The binder covers a surface of short strands and adjoining loops on a succinylglutamate desuccinylase/aspartoacylase family protein from an unclassified Cetobacterium, where nonpolar side chains lie beside charged ones. The binder is a nanobody, numbered sequentially along its chain, as is the target. All structures and changes in binding are computed estimates that no experiment has checked.

Target sequence: MGNEWNRIRAEKGGYVENKVQIMDKVKKGDILFVQYDAFGKKIKEYITDNDGVVASIKDYPYSEPGDSLGRVIYTNNK

Starting binder: QVQLQESGGGLVQAGGSLRLSCAASGTTISTYNNGWYRQAPGKEREFVAAIIVDGSTFYADSVKGRFTISRDNAKNTVYLQMNSLKPEDTAVYYCAVKDAGYRGRGGPLYWGQGTQVTVSS

Folding the sequences together gives this model.
């Protein structure tokens, strides 16, 4: 089946700012997305847990909890 | 200006092979991250494979073991060798190039015009 742990899902609703683009190389701990509430307050940072490459990013800036924000393919994804 | 021209698509029977090429001009591909995406009718464009500046390769699970991305720096060309093709591989395949020289991120992303691959059962 699909590799669910390399897909980053929104934990909260709100505006999402992408800090990466598709085909960027990322390292463990890099910030991928920052999420804001309706008042513009930062409420969540989403990081990659492993080195990899950004495979996809959501194509509009608002998300609901559970929405896929993007997918990172990890270097040891065998 | 960076330009990308895909070729090598076509109609092929299930189990067959195709080799896609992406010839680049206006840049040297060895300084870029290179990739292939595909889009079937009514579906979102999806990641297929990438080869990054350091030579590391990445594949979507659905193509791993069947597809191989490579590049030829002398010809300034990226390849996607597609073996054991299945009807679900039918899509327009797009070459993508990301400028790796901008601190590894935030650089421009360039797309080719796409090449159709059709796999018949």
């Amino acid at each position: 089946m699909g590799n669910e742990w390399n897909r980053i899902r929104a934990e909260k609703g709100g505006y999402v700012e992408n800090k990466v683009q598709i085909m960027d190389k990322v390292k463990k701990g890099d910030i991928l997305f920052v999420q804001y509430d309706a008042f513009g307050k930062k409420i969540k940072e989403y990081i990659t847990d492993n080195d990899g490459v950004v495979a996809s990013i959501k194509d509009y800036p608002y998300s609901e909890p559970g929405d896929s924000l993007g997918r990172v393919i990890y270097t040891n994804n065998k | 200006q960076v330009q990308l021209q895909e070729s090598g698509g076509g109609l092929v029977q299930a189990g067959g092979s195709l080799r896609l090429s992406c010839a680049a001009s206006g840049t040297t591909i060895s300084t870029y991250n290179n990739g292939w995406y595909r889009q079937a009718p009514g579906k979102e464009r999806e990641f297929v494979a990438a080869i990054i500046v350091d030579g590391s390769t990445f594949y979507a699970d659905s193509v791993k073991g069947r597809f191989t991305i490579s590049r030829d720096n002398a010809k300034n060309t990226v390849y996607l060798q597609m073996n054991s093709l299945k009807p679900e591989d039918t899509a327009v395949y797009y070459c993508a190039v990301k400028d790796a020289g901008y601190r590894g991120r935030g650089g421009p992303l360039y797309w080719g015009q796409g090449t159709q691959v059709t796999v018949s059962s």

Initially, binder framework residues Y37, F47 and W111, together with L109 in CDR3, lie against a nonpolar patch formed by target I22, M23, A55 and I73. Binder N33 and Y37 hydrogen-bond to the target backbone, and binder D54 pairs with target K25. Each mutant is compared with the parent sequence, the best design up to that point.

With K to R at position 98, in CDR3, the modeled binder appears to bind just as tightly. Arginine keeps lysine's salt bridge to target D24 and its contact with Q21 and M23. The hydrogen bond to Q21 goes, as does binder R105's salt bridge to target D30, without evident cost.

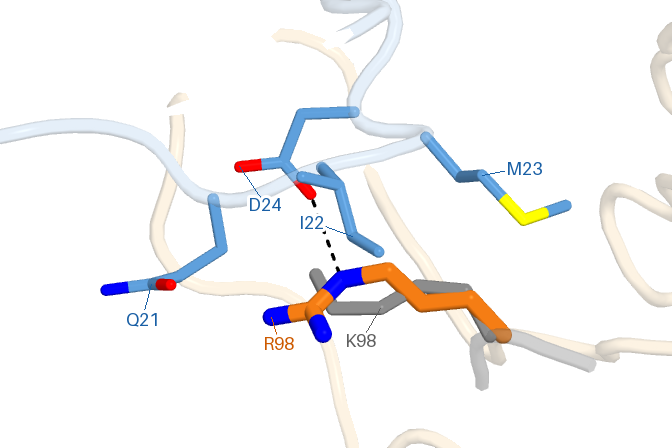
K to R at position 98 near target Q21, M23 and D24, with the old side chain gray, the new one orange and target residues blue. Each close-up shows one of several predicted models, with close polar atoms joined by dashes; only those that persist from model to model count as bonds in the text.

With K to F at position 98, predicted binding weakens sharply, and the mutant cannot be placed reliably on the target. Phenylalanine cannot pair with target D24, which suggests that this site needs the long, positive side chain that lysine and arginine share.

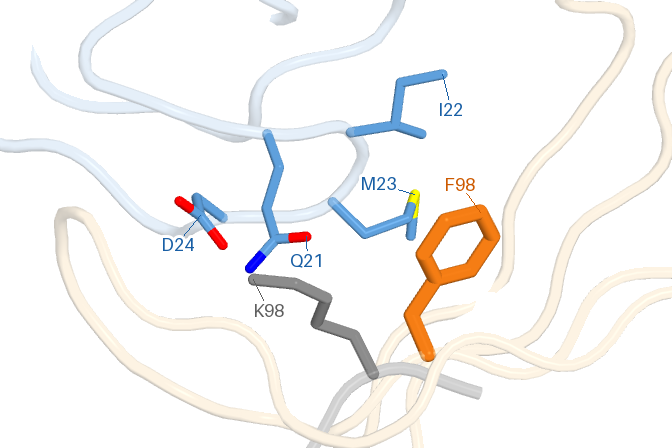
K to F at position 98 near target Q21, M23 and D24.

As for G to D at position 35, in CDR1, the mutant is predicted to bind far more loosely, with no dependable binding mode. Glycine only grazes target M23, so aspartate probably forces bulk and charge into a tight, nonpolar space.

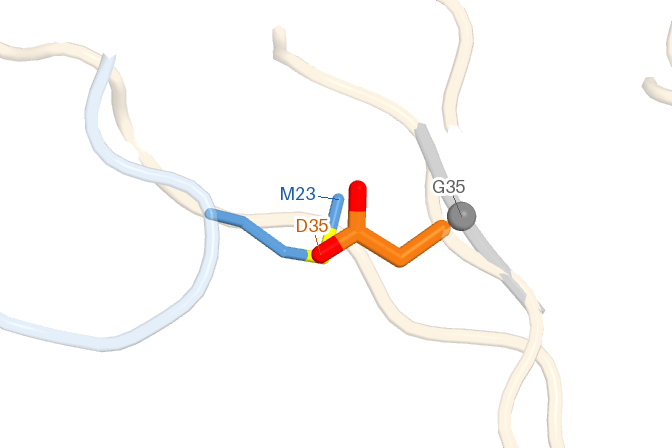
G to D at position 35 near target M23, with the mutant overlaid on the parent's pose.

The mutant with G to A at position 107, in CDR3, is predicted to bind more strongly. Glycine brushes target Q21, whereas alanine makes no lasting contact. Binder R103, however, now meets target V20, hydrogen-bonds to the K25 backbone and takes over the D30 salt bridge from binder R105, while binder K98 loses its hydrogen bond to Q21. Alanine may act indirectly by restricting the loop's shape. This mutant becomes the parent sequence.

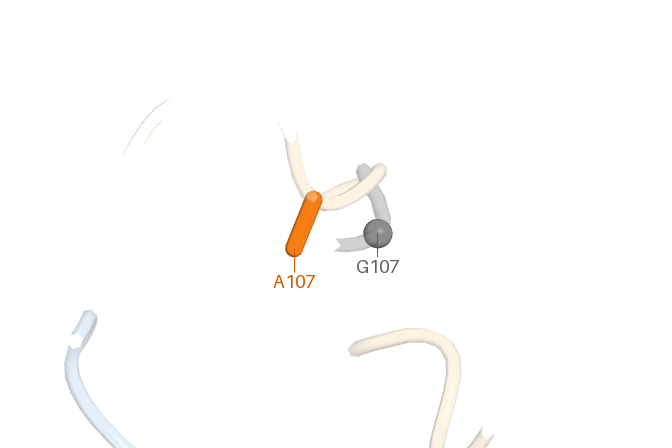
G to A at position 107, with no target residue close enough to be drawn.

If F to G at position 58, V to I at 97 and R to W at 103 are introduced together, the target is expected to find a much looser partner. In CDR2, F58 covers target G52, V53, I73 and T75, while glycine scarcely reaches I73. Neither I97 nor W103 holds a contact. The binder shifts, losing its D54 salt bridge to target K25 and bringing its E44 near the like-charged target D59. The replacements' separate effects are unresolved.

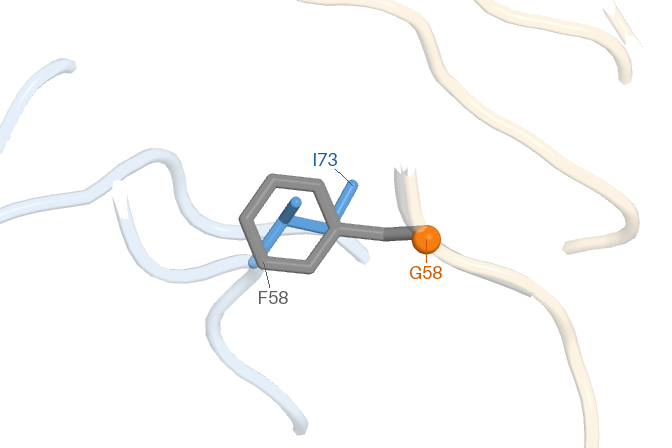
F to G at position 58 near target I73, with the parent overlaid on the mutant's pose.

After G to H at position 104, in CDR3, the binder is expected to bind more loosely. The glycine backbone's hydrogen bond to target D24 disappears, and histidine supplies no replacement contact. Binder R103 also releases the target K25 backbone and binder L109 leaves target Q21, although binder K98 regains its bond to Q21. The loop may need glycine's flexibility to approach D24.

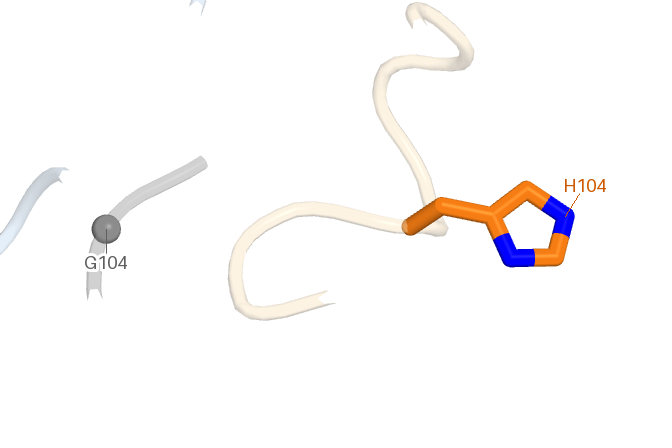
G to H at position 104, with the parent overlaid on the mutant's pose and no target residue close enough to be drawn.

With I to L at position 52, in CDR2, the binder is predicted to bind more tightly. Isoleucine only skims target K25 and V53 in the parent, whereas leucine rests against both. Branching farther from the backbone probably lets it reach the valine and the hydrocarbon stem of the lysine. The replacement is carried forward.

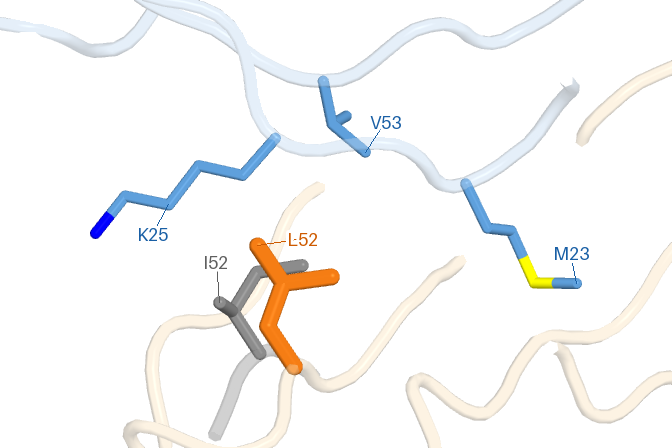
I to L at position 52 near target M23, K25 and V53.

With R to G at position 105, in CDR3, predicted binding holds steady. Arginine's hydrogen bond to the target D59 backbone gives way to a glancing contact with Q21, so this side chain seems dispensable. The parent sequence is retained.

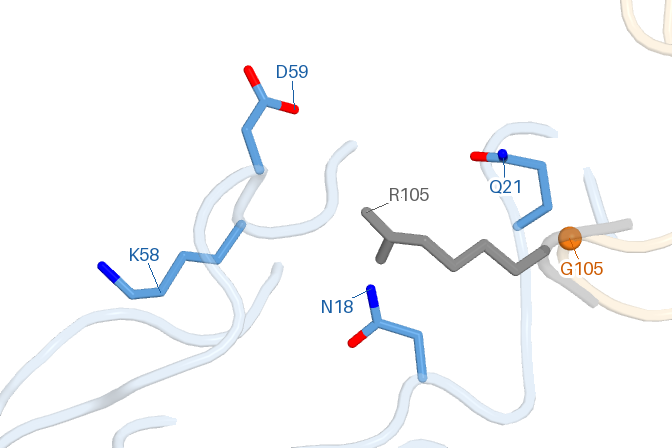
R to G at position 105 near target N18, Q21, K58 and D59.

Combining Y to M at position 59, A to R at 96 and G to K at 104 gives much looser predicted binding. Position 59 remains marginal to target I73. In CDR3, R96 reaches target I22 as well as M23, placing a charge on a nonpolar patch, and the backbone bond from position 104 switches from target D24 to Q21. Either change could contribute, but neither is isolated.

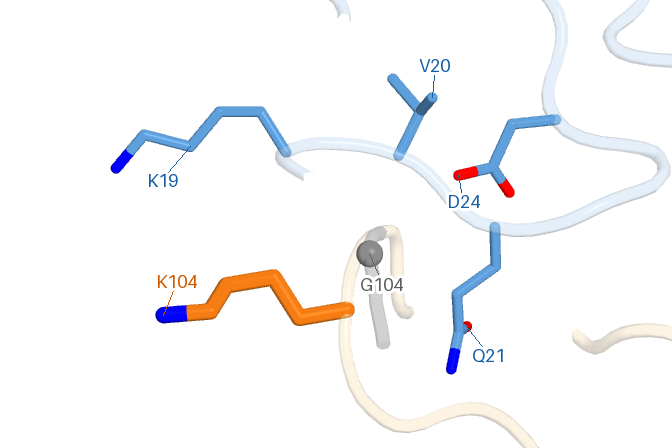
G to K at position 104 near target K19, V20, Q21 and D24.

The mutant with L to E at position 52, Y to Q at 59 and Y to R at 102 is computed to bind far less strongly, and modeling finds no convincing placement. Both tyrosines are peripheral, near target I73 and D24 respectively. Losing leucine's nonpolar fit against target K25 and V53 is a plausible cause, even though glutamate could in principle pair with the lysine.

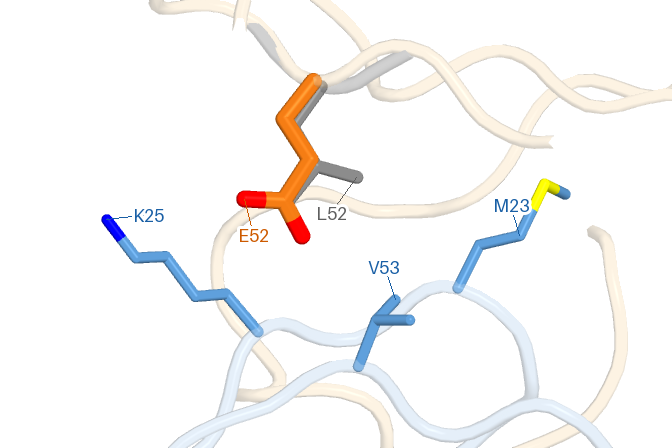
L to E at position 52 near target M23, K25 and V53, with the mutant overlaid on the parent's pose.

If R to P at position 103 is engineered into CDR3, the target is expected to find an essentially unchanged partner. Proline gives up the salt bridge to target D30 and forms no stable contact. That ion pair may contribute little, or proline's rigidity may offset its loss. The parent keeps arginine.

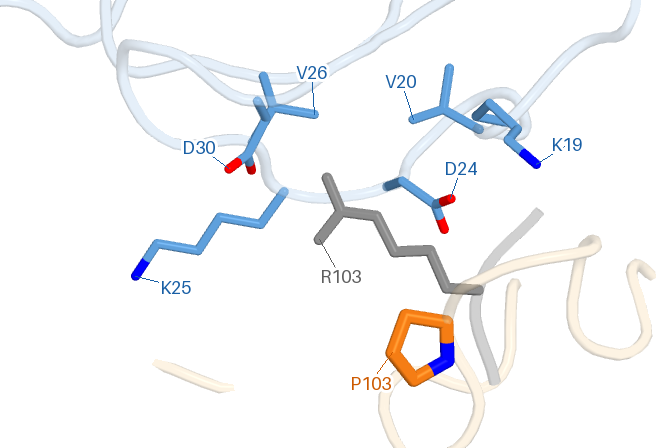
R to P at position 103 near target V20, K25 and D30.

After F to I at position 58, the binder is predicted to bind much more loosely. Isoleucine still meets target V53, I73 and T75 but misses G52 and Y74. Being nonpolar is apparently insufficient here, and the broad, flat ring probably covers this surface better than a branched chain.

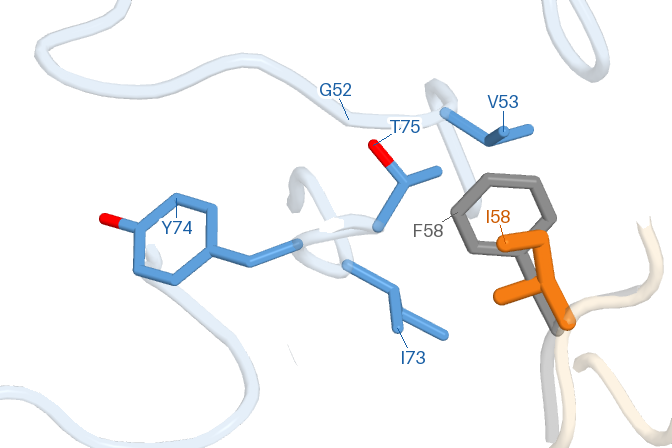
F to I at position 58 near target G52, V53, I73, Y74 and T75.

With G to R at position 35, the modeled binder appears to bind far less tightly and has no credible placement. Since aspartate fares similarly, the sign of the charge seems irrelevant. The space beside target M23 may exclude bulk, charge or both.

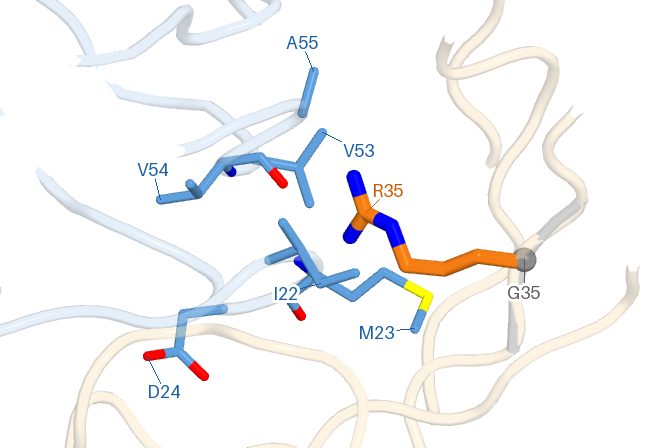
G to R at position 35 near target I22, M23, V53 and A55, with the mutant overlaid on the parent's pose.

With R to I at position 103, G to Y at 104 and L to H at 109, predicted binding weakens. The salt bridge to target D30 and the backbone bond to D24 vanish. H109 keeps target I22 but not Q21, and binder A96 leaves target M23. The earlier single replacements make position 104 a likelier cause than 103, though 109 may contribute.

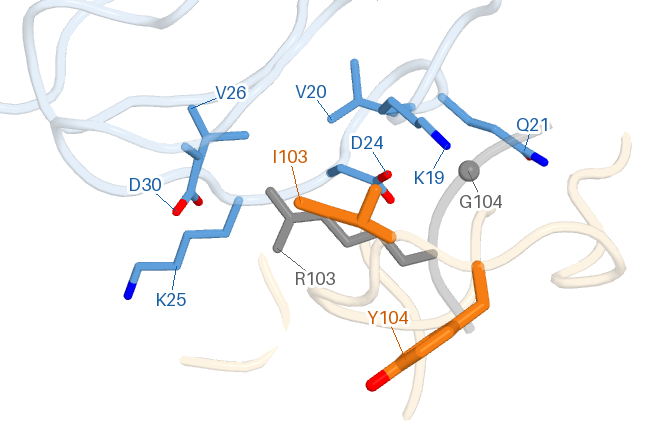
R to I at position 103 and G to Y at 104 near target V20, D24 and D30.

For N to W at position 33, Y to N at 102 and R to N at 103, the prediction is much looser binding with no trustworthy arrangement. In CDR1, N33 hydrogen-bonds to the target M23 backbone, a close polar fit that bulky tryptophan may disrupt. The CDR3 replacements remove a light touch on target D24 and the pairing with D30, so the cause remains uncertain.

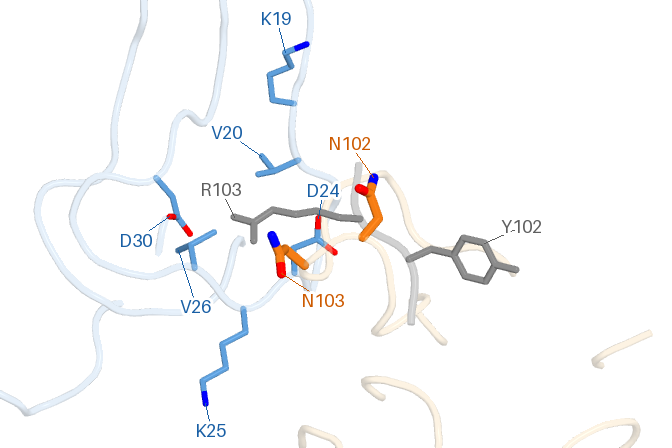
Y to N at position 102 and R to N at 103 near target V20, D24 and D30, with the mutant overlaid on the parent's pose.

The mutant with F to V at position 58, A to N at 96 and K to R at 98 is computed to bind less strongly. Valine, like isoleucine, misses target G52 and Y74, though it reaches N3, and N96 largely withdraws from target M23. R98 keeps the salt bridge to target D24 and adds hydrogen bonds to Q21 and the I22 backbone, which may partly offset these losses.

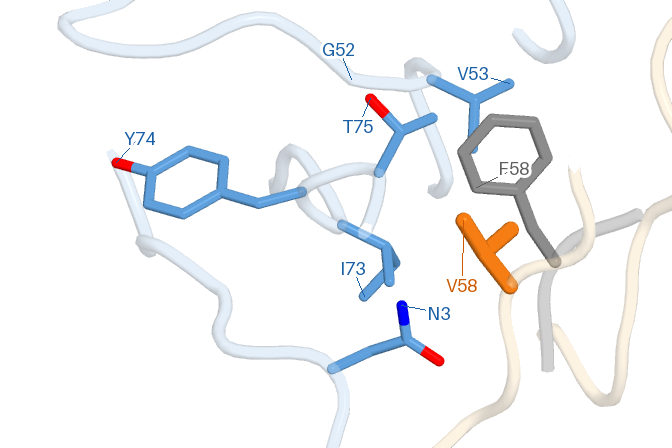
F to V at position 58 near target N3, V53, I73 and T75.

If N to S at position 34, T to I at 57 and Y to R at 102 are introduced, the target is expected to find a tighter partner. Positions 34 (CDR1) and 102 (CDR3) still only graze target M23 and D24 respectively, and 57 (CDR2) has no persistent contact. Binder R103 gains contact with D24, but the contacts do little to explain the improvement or assign it to one replacement. All three are kept.

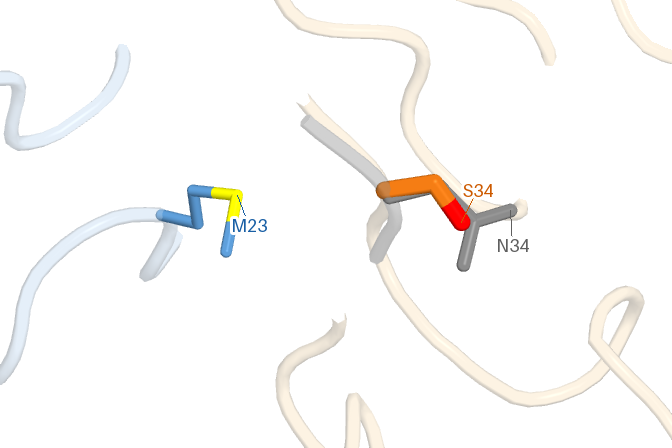
N to S at position 34 near target M23.

This mutant is the best design overall, predicted to bind far more tightly than the starting binder through a confidently modeled interface. It carries S34, L52, I57, R102 and A107.

Final binder: QVQLQESGGGLVQAGGSLRLSCAASGTTISTYNSGWYRQAPGKEREFVAAILVDGSIFYADSVKGRFTISRDNAKNTVYLQMNSLKPEDTAVYYCAVKDAGRRGRGAPLYWGQGTQVTVSS

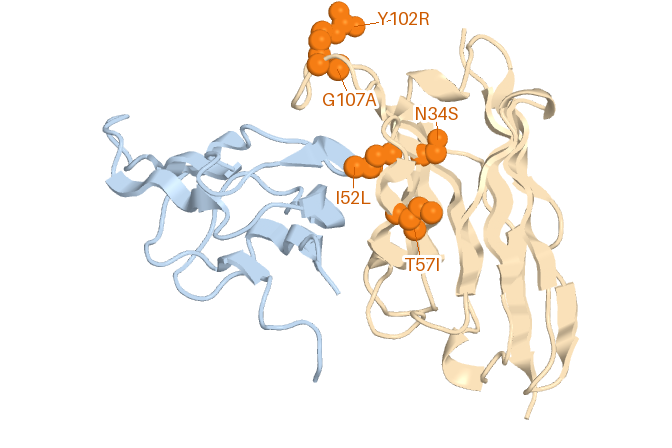
The final complex, with the target pale blue, the binder pale orange and side chains that differ from the start as orange spheres.

The predictions favor a binder that covers this target's nonpolar strands and meets the charges beside them. Binder position 58 favors phenylalanine over target G52, V53, I73 and T75, position 52 favors leucine against target K25 and V53, and position 98 favors lysine or arginine opposite target D24. Glycine is preferred at 35, beside target M23, and at 104, whose backbone bonds to D24. Binder Y37, F47, A96, L109 and W111 supply the remaining nonpolar cover and N33 and D54 supply polar anchors, although none is tested alone. Alanine at 107 seems to help indirectly, while the arginines at 103 and 105 appear replaceable. The changes to avoid are large or charged side chains at 35, bulk at 104, a smaller aliphatic residue at 58 and a neutral aromatic one at 98.